The starting design was a nanobody modelled against a VOC family protein from Microbacteriaceae.

Target sequence: MSSVPYLFFDGRAREALTFYRGVFGGELELHTLEEFGRSDGSPEAIAHGALSGSVAIFAADEHGAELRMDGLVLALLGAADAVTTAAWFRRLADGGTVTDPLQERPWGDHDGQVMDRFGVRWLLGHSG

Starting nanobody: EVQLVESGGGVVQPGGSLRLSCAASGFTGGILDVYWYRQAAGIERELIASINFVGRTRYVDSVKGRFTISRDNSENTMYLQMNSLRAEDTGLYYCAAIILLILPSGGIRAGAYWGQGTLVTVSS

Backbone model:
Amino acid sequence: MSSVPYLFFDGRAREALTFYRGVFGGELELHTLEEFGRSDGSPEAIAHGALSGSVAIFAADEHGAELRMDGLVLALLGAADAVTTAAWFRRLADGGTVTDPLQERPWGDHDGQVMDRFGVRWLLGHSG
Amino acid sequence: EVQLVESGGGVVQPGGSLRLSCAASGFTGGILDVYWYRQAAGIERELIASINFVGRTRYVDSVKGRFTISRDNSENTMYLQMNSLRAEDTGLYYCAAIILLILPSGGIRAGAYWGQGTLVTVSS
């Protein structure tokens, strides 16, 4: 059992979830403010969005939201095999900043850290 | 199948009260956002109240102070307490919800679901 991050954006939730589907694969479900008759934002803004599959991420748009990850990373440790983990890392790094390259550690495991183009910080790793 | 079923509608005098219920069933998971709508004859459905998963509520001005949206997550039931009812509150009342589903495979999805409505008539 694991927690699921719920990310708040000010208009970028669709862009972010579409990016994460490109990274992790899976299925994307988006529900707009217009669908619910809400008028507290643009009709295309996301009331609730969900990426499901190997990696689950929720997101929504809220006026004035600023996503800040100070003192927080999202960890995917042993979540996939080595080849898949490396592919995820490279894709997350596209438009982002690698803060610690995915590399073998003295104990044999691999891990690395990247901040993606939306400011979300990731720690990815796999054994052997 | 996920279902939302409204109940508690009926005929009431002006100034009276009704409590509408919306029971959610047919899933494993939880209810995120809840919406209540009303539809008067010949008019498009109007969003009147909502509560999100962190408890933030919103109301249209015409019901503010008279209606209260709430939920009981242990019973998967959402409520609309309607006080000081007026003739213009007459209509068909619907609930909708964003529901998080835990699939048998262990996967997690979320979807939007709608009820069929319950009739409220305010007449002297």
């Amino acid at each position: 059992m694991s927690s699921v991050p719920y990310l708040f954006f000010d208009g970028r939730a669709r862009e972010a979830l579409t990016f994460y589907r490109g990274v992790f694969g899976g299925e994307l479900e988006l529900h707009t403010l217009e669908e619910f008759g809400r008028s507290d934002g643009s009709p295309e803004a996301i009331a609730h969005g969900a990426l499901s599959g190997s990696v689950a991420i929720f997101a929504a748009d809220e006026h004035g939201a600023e996503l800040r990850m100070d003192g927080l990373v999202l960890a995917l440790l042993g979540a996939a095999d080595a080849v898949t983990t490396a592919a995820w890392f490279r894709r997350l790094a596209d438009g982002g900043t690698v803060t610690d390259p995915l590399q073998e550690r003295p104990w044999g495991d691999h891990d690395g850290q990247v901040m993606d183009r939306f400011g979300v910080r990731w720690l990815l790793g796999h054994s052997g | 199948e996920v279902q939302l079923v409204e109940s508690g509608g009926g005929v009431v005098q002006p100034g009276g009260s009704l409590r509408l219920s919306c029971a959610a069933s047919g899933f494993t998971g939880g209810i995120l956002d809840v919406y209540w709508y009303r539809q008067a004859a010949g008019i498009e459905r109007e969003l009147i109240a909502s509560i999100n998963f962190v408890g933030r509520t919103r109301y249209v001005d015409s019901v503010k102070g008279r209606f209260t949206i709430s939920r009981d997550n242990s019973e998967n039931t959402m409520y609309l307490q309607m006080n000081s009812l007026r003739a213009e509150d007459t209509g068909l009342y619907y609930c909708a919800a964003i529901i998080l589903l835990i699939l048998p495979s262990g996967g997690i999805r979320a979807g939007a679901y709608w009820g069929q409505g319950t009739l409220v008539t305010v007449s002297s």

Numbering runs sequentially along each chain, without an antibody scheme. All structures and binding effects here were computed, and none was measured.

The binder surrounded the target's helical Phe36 with Tyr35 of CDR1, Ile98 and Ala112 of CDR3, and framework Tyr37 and Trp114. CDR3 also lay across the target's strands at Glu29, His48 and Phe58. In CDR2, Phe53 rested on target Tyr6 and Phe8, while Arg56 and Arg58 formed salt bridges with target loop residues Glu62 and Asp40, respectively.

The first round replaced Arg109 with Lys and Ala110 with Glu, and the computed result was tighter binding. Position 109 lost its salt bridge to target Glu29, but Glu110 lay against target Glu29, His48 and Ala50, where alanine had reached only His48. Fuller coverage of the strands may have outweighed bringing two acids together. This design became the current lead.

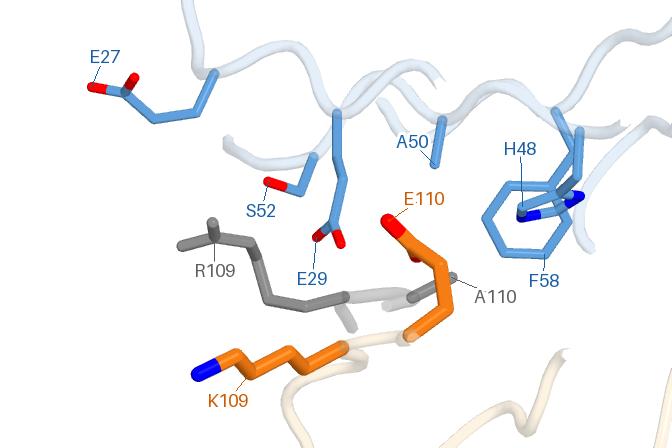
Ala110 to Glu and Arg109 to Lys, with old side chains gray, new ones orange, and target residues including Glu29, His48 and Ala50 blue. These views use one predicted model apiece and draw its polar contacts as dashes; the text goes by what most predictions agree on, which may be fewer bonds.

Val54 to Thr with Ala112 to His was predicted to weaken binding. Both positions kept their target partners, Phe8 and Phe36 respectively, while binder Leu32 lost target His48. More polar side chains may have suited these aromatic contacts less well. Neither replacement was kept.

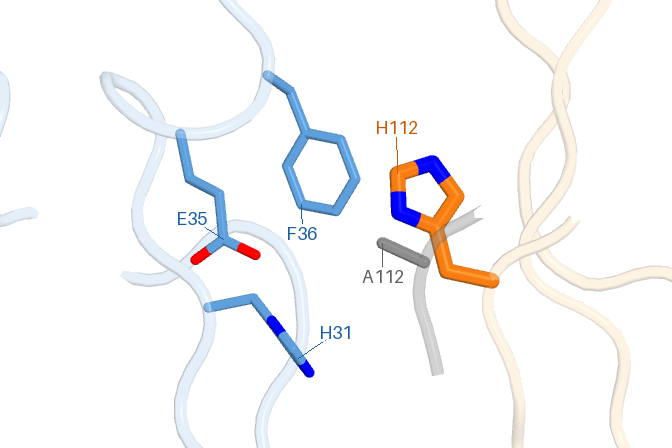
Ala112 to His beside target His31, Glu35 and Phe36.

Round three combined Leu32 to Ile, Arg56 to Ser, Glu110 to Ala and Ala112 to Leu; against the current lead, the computed outcome was strongly negative. No reliable binding arrangement emerged, so the new contacts were unknown. Serine could not have preserved Arg56's salt bridge to target Glu62, one possible cost among several.

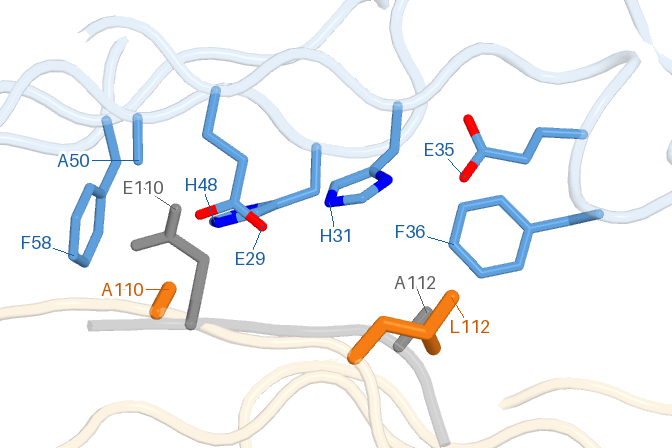
Glu110 to Ala and Ala112 to Leu near target Glu29, Phe36 and His48.

For Gly30 to Ser, Leu32 to Ile, Arg56 to Leu and Glu110 to Ala, computation gave weaker binding. Position 30 still made no lasting contact, and Ile32 added target Tyr6 to its contact with His48. However, Leu56 only grazed target Glu62, and Ala110 scarcely reached the strands. The lost salt bridge and packing probably outweighed the gain, and the lead stood.

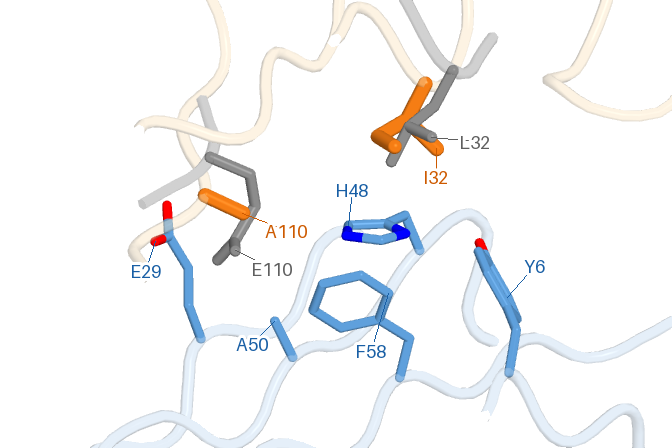
Glu110 to Ala and Leu32 to Ile near target Tyr6, His48 and Ala50.

Tyr35 to Trp, Arg58 to Tyr, Glu110 to Lys and Gly111 to Trp together weakened predicted binding greatly. The nanobody could not be placed with confidence. Tyr35 had fitted against target Phe36 and Arg38, and Gly111 had skimmed target Glu29 and His31, so tryptophan may have crowded either site.

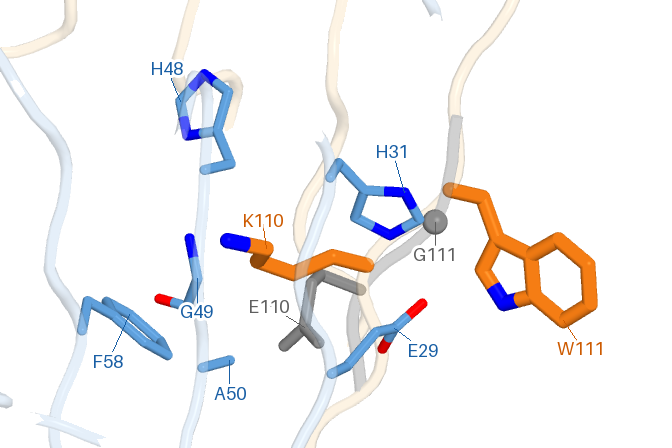
Glu110 to Lys and Gly111 to Trp near target Glu29, His31 and His48.

Round six set Phe53 to Val and Ala112 to Pro against the current lead, with a positive computed outcome for binding. The smaller Val53 still met target Tyr6 and Phe8, and Pro112 touched target His31 as well as Phe36. Binder Arg56 gained a hydrogen bond to the backbone of target His63, while Leu32 left target His48. Proline may also have steadied CDR3, though its share of the gain was not isolated. Both replacements were carried forward.

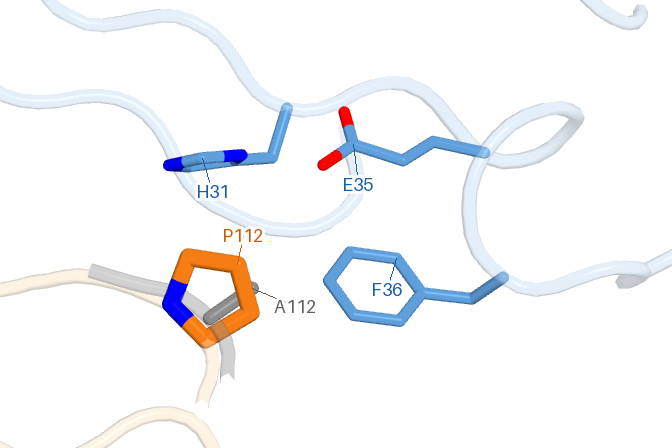
Ala112 to Pro beside target His31, Glu35 and Phe36.

With Tyr35 to Leu and Pro112 to Thr, computed binding was much weaker. Leu35 kept target Phe36 but lost Arg38, Thr112 only brushed target His31 and Phe36, and binder Glu110 lost target Ala50. Both replacements appeared to thin the packing around the target's helix, and both were discarded.

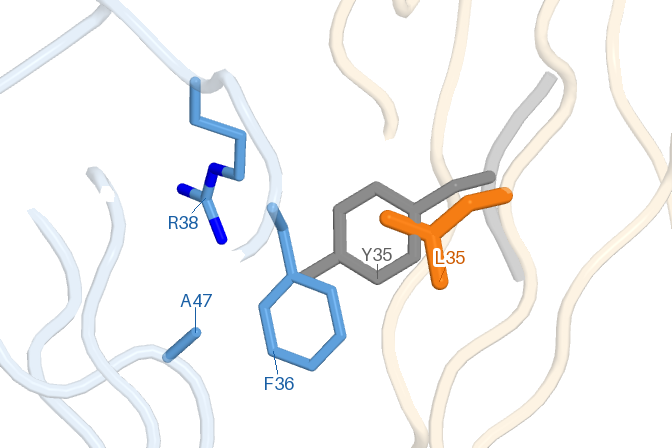
Tyr35 to Leu beside target Phe36, Arg38 and Ala47.

Val54 to Tyr with Glu110 to Leu was predicted to weaken binding sharply. Val54 had rested on target Phe8 and Glu110 on target His48 and Ala50, but the variant gave no dependable complex for comparison. Its contacts therefore could not explain the loss.

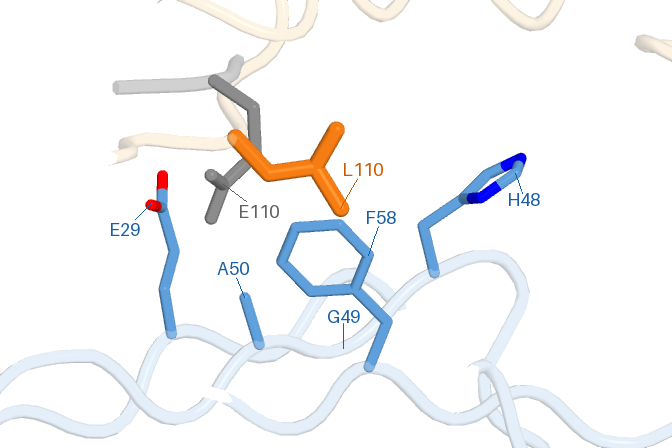
Glu110 to Leu near target Glu29, His48 and Ala50.

Tyr35 to Phe with Val54 to Tyr, computed against the current lead, came out strongly negative for binding. The binder's placement was again uncertain. Phenylalanine retained the ring that had met target Phe36 and Arg38 and lacked only the hydroxyl. Since Tyr54 also featured in the previous round, this did not establish that the hydroxyl was needed.

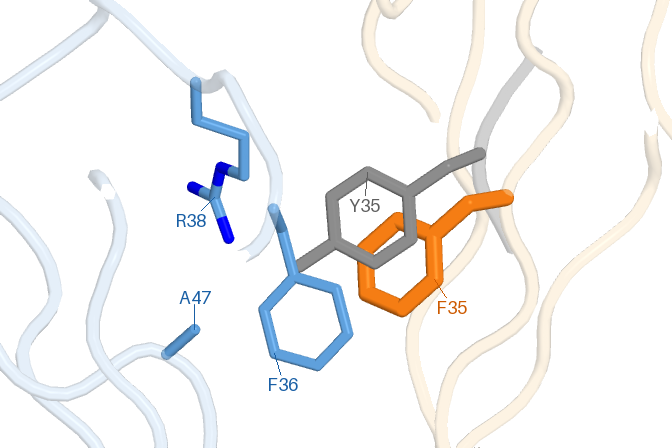
Tyr35 to Phe beside target Phe36, Arg38 and Ala47.

In round ten, Asn52 to Lys, Arg58 to Tyr, Glu110 to His and Gly111 to Arg gave much weaker computed binding. Several contacts looked attractive: Lys52 turned a hydrogen bond with target Glu62 into a salt bridge, His110 hydrogen-bonded to target His48, and Arg111 paired with target Glu29. However, Lys52 also sat near the positive target Arg38, and Tyr58 gave up salt bridges to target Asp40 and Glu62. Repulsion or the loss of glycine's flexibility may have dominated, but the contacts did not settle it. The lead was unchanged.

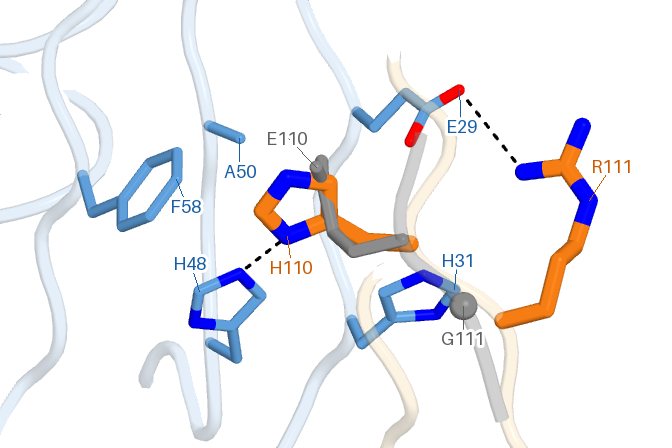
Glu110 to His and Gly111 to Arg near target Glu29, His31 and His48.

Tyr35 to Ile with Arg58 to Asn greatly weakened modelled binding. No trustworthy arrangement was found. The pair removed both the ring that had lain against target Phe36 and Arg38 and the charge that had engaged target Asp40 and Glu62, and either loss could have mattered.

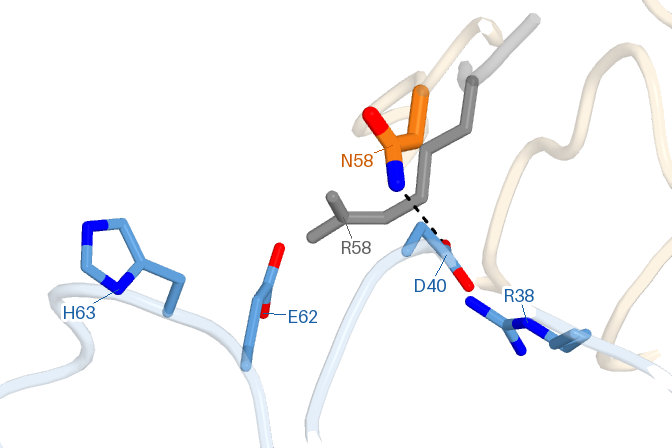
Arg58 to Asn near target Arg38, Asp40 and Glu62.

Val54 to Arg, Arg58 to Tyr, Leu103 to Gly and Glu110 to His were computed against the current lead, and the outcome was positive for binding. Arg54 kept target Phe8 and added a salt bridge to Glu62, as suits a long hydrocarbon stem with a charged tip. Tyr58 traded its predecessor's salt bridges for a hydrogen bond to target Ser39, lying against Asp40 and Arg38 without repelling the latter. Position 103 made no stable contact before or after.

His110 removed the like charge beside target Glu29, hydrogen-bonded to target His48 and reached target Phe58. It and Gly111 both gained backbone hydrogen bonds to Glu29, which binder Lys109 now touched, while target His31 exchanged binder Pro112 for Ile98. Tyr58 and His110 had also appeared in round ten, so their presence alone did not ensure a gain. All four replacements entered the lead.

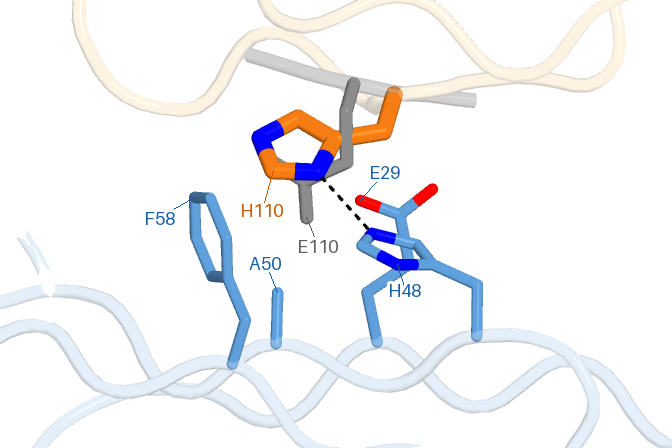
Glu110 to His beside target Glu29, His48, Ala50 and Phe58.

For Tyr35 to Leu, Arg54 to Lys, Lys109 to Glu and Gly111 to Lys, the prediction was far weaker binding. The complex was too uncertain to read. Lys54 conserved the charge that had paired with target Glu62, but Glu109 put an acid where lysine had met target Glu29, and positions 35 and 111 had both changed in earlier losses.

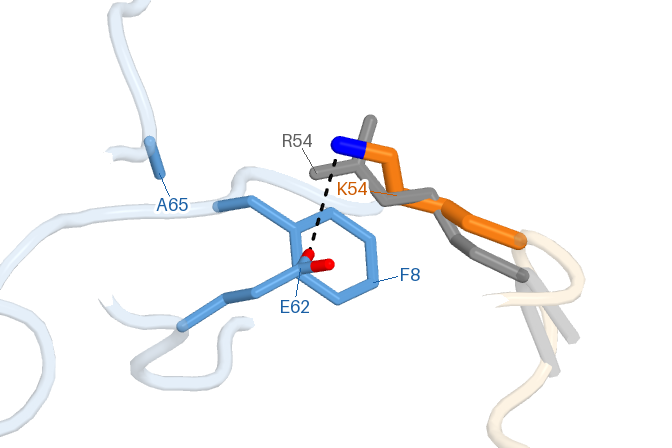
Arg54 to Lys beside target Phe8, Glu62 and Ala65.

Arg54 to Asn, Arg56 to Tyr, Tyr58 to Thr and Gly111 to Leu weakened predicted binding severely. Asn54 and Tyr56 still touched target Glu62, but both salt bridges were gone. Thr58 retained only target Asp40, and Leu111 lost glycine's backbone hydrogen bonds to target Glu29 and His31. Both CDR2 and CDR3 seemed to have loosened, and the lead stayed.

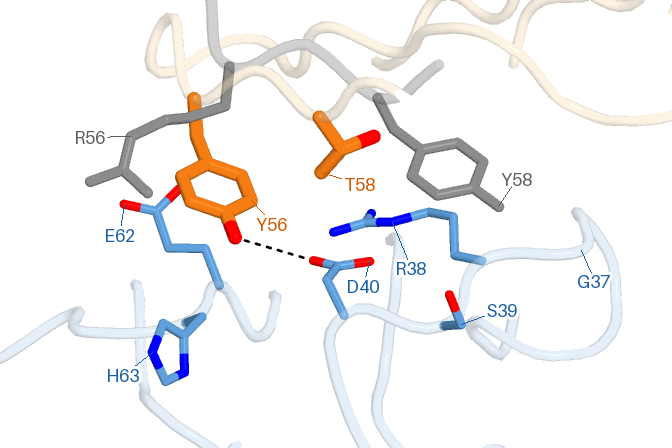
Arg56 to Tyr and Tyr58 to Thr near target Arg38, Asp40 and Glu62.

Arg54 to Val with Pro112 to Leu, compared with the current lead, had a strongly negative computed outcome. Val54 kept target Phe8 without the salt bridge to Glu62, and Leu112 stayed on target Phe36. Elsewhere, binder Val53 lost Phe8, and target Glu29 lost its contact with Lys109 and its backbone hydrogen bond with His110, suggesting that both loops had shifted.

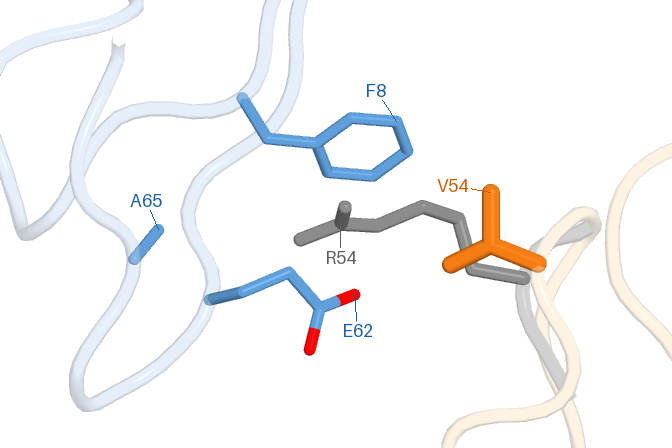
Arg54 to Val beside target Phe8, Glu62 and Ala65.

The best design overall came from round twelve, with a confidently modelled interface and far better predicted binding than the start. It carried Phe53 to Val, Val54 to Arg, Arg58 to Tyr, Leu103 to Gly, Arg109 to Lys, Ala110 to His and Ala112 to Pro.

Final nanobody: EVQLVESGGGVVQPGGSLRLSCAASGFTGGILDVYWYRQAAGIERELIASINVRGRTYYVDSVKGRFTISRDNSENTMYLQMNSLRAEDTGLYYCAAIILLIGPSGGIKHGPYWGQGTLVTVSS

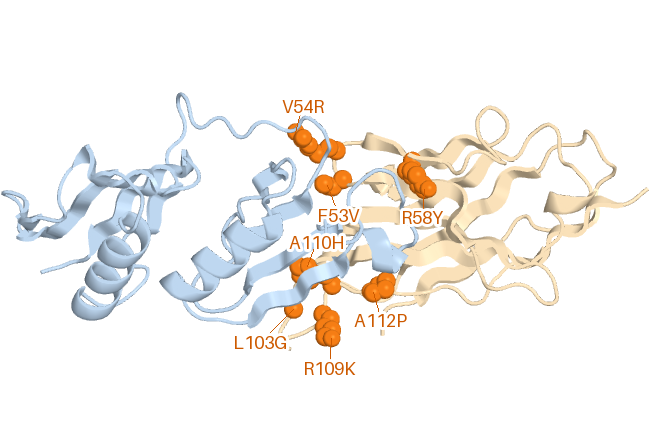
The final complex, with the target pale blue, the binder pale orange and side chains that differ from the start as orange spheres.

Because no replacement was tested alone, the predictions favored combinations. Around target Phe36 and Arg38, they favored rings at binder Tyr35, Tyr37, Tyr58 and Pro112, supported by nonpolar Leu47 and Ile98. Target Glu62 was best served by positive Arg54 and Arg56 with a hydrogen bond from Asn52, while compact Val53 sufficed on target Tyr6 and Phe8. Along the strands bearing target Glu29, His31 and His48, they favored a residue that both packed and hydrogen-bonded, His110, followed by Gly111 with its unobstructed backbone. Every design that replaced Tyr35 or Gly111 was predicted to bind far worse. The predictions also argued against removing Arg56, returning position 110 to alanine, placing tyrosine at 54, or putting histidine, threonine or leucine at 112.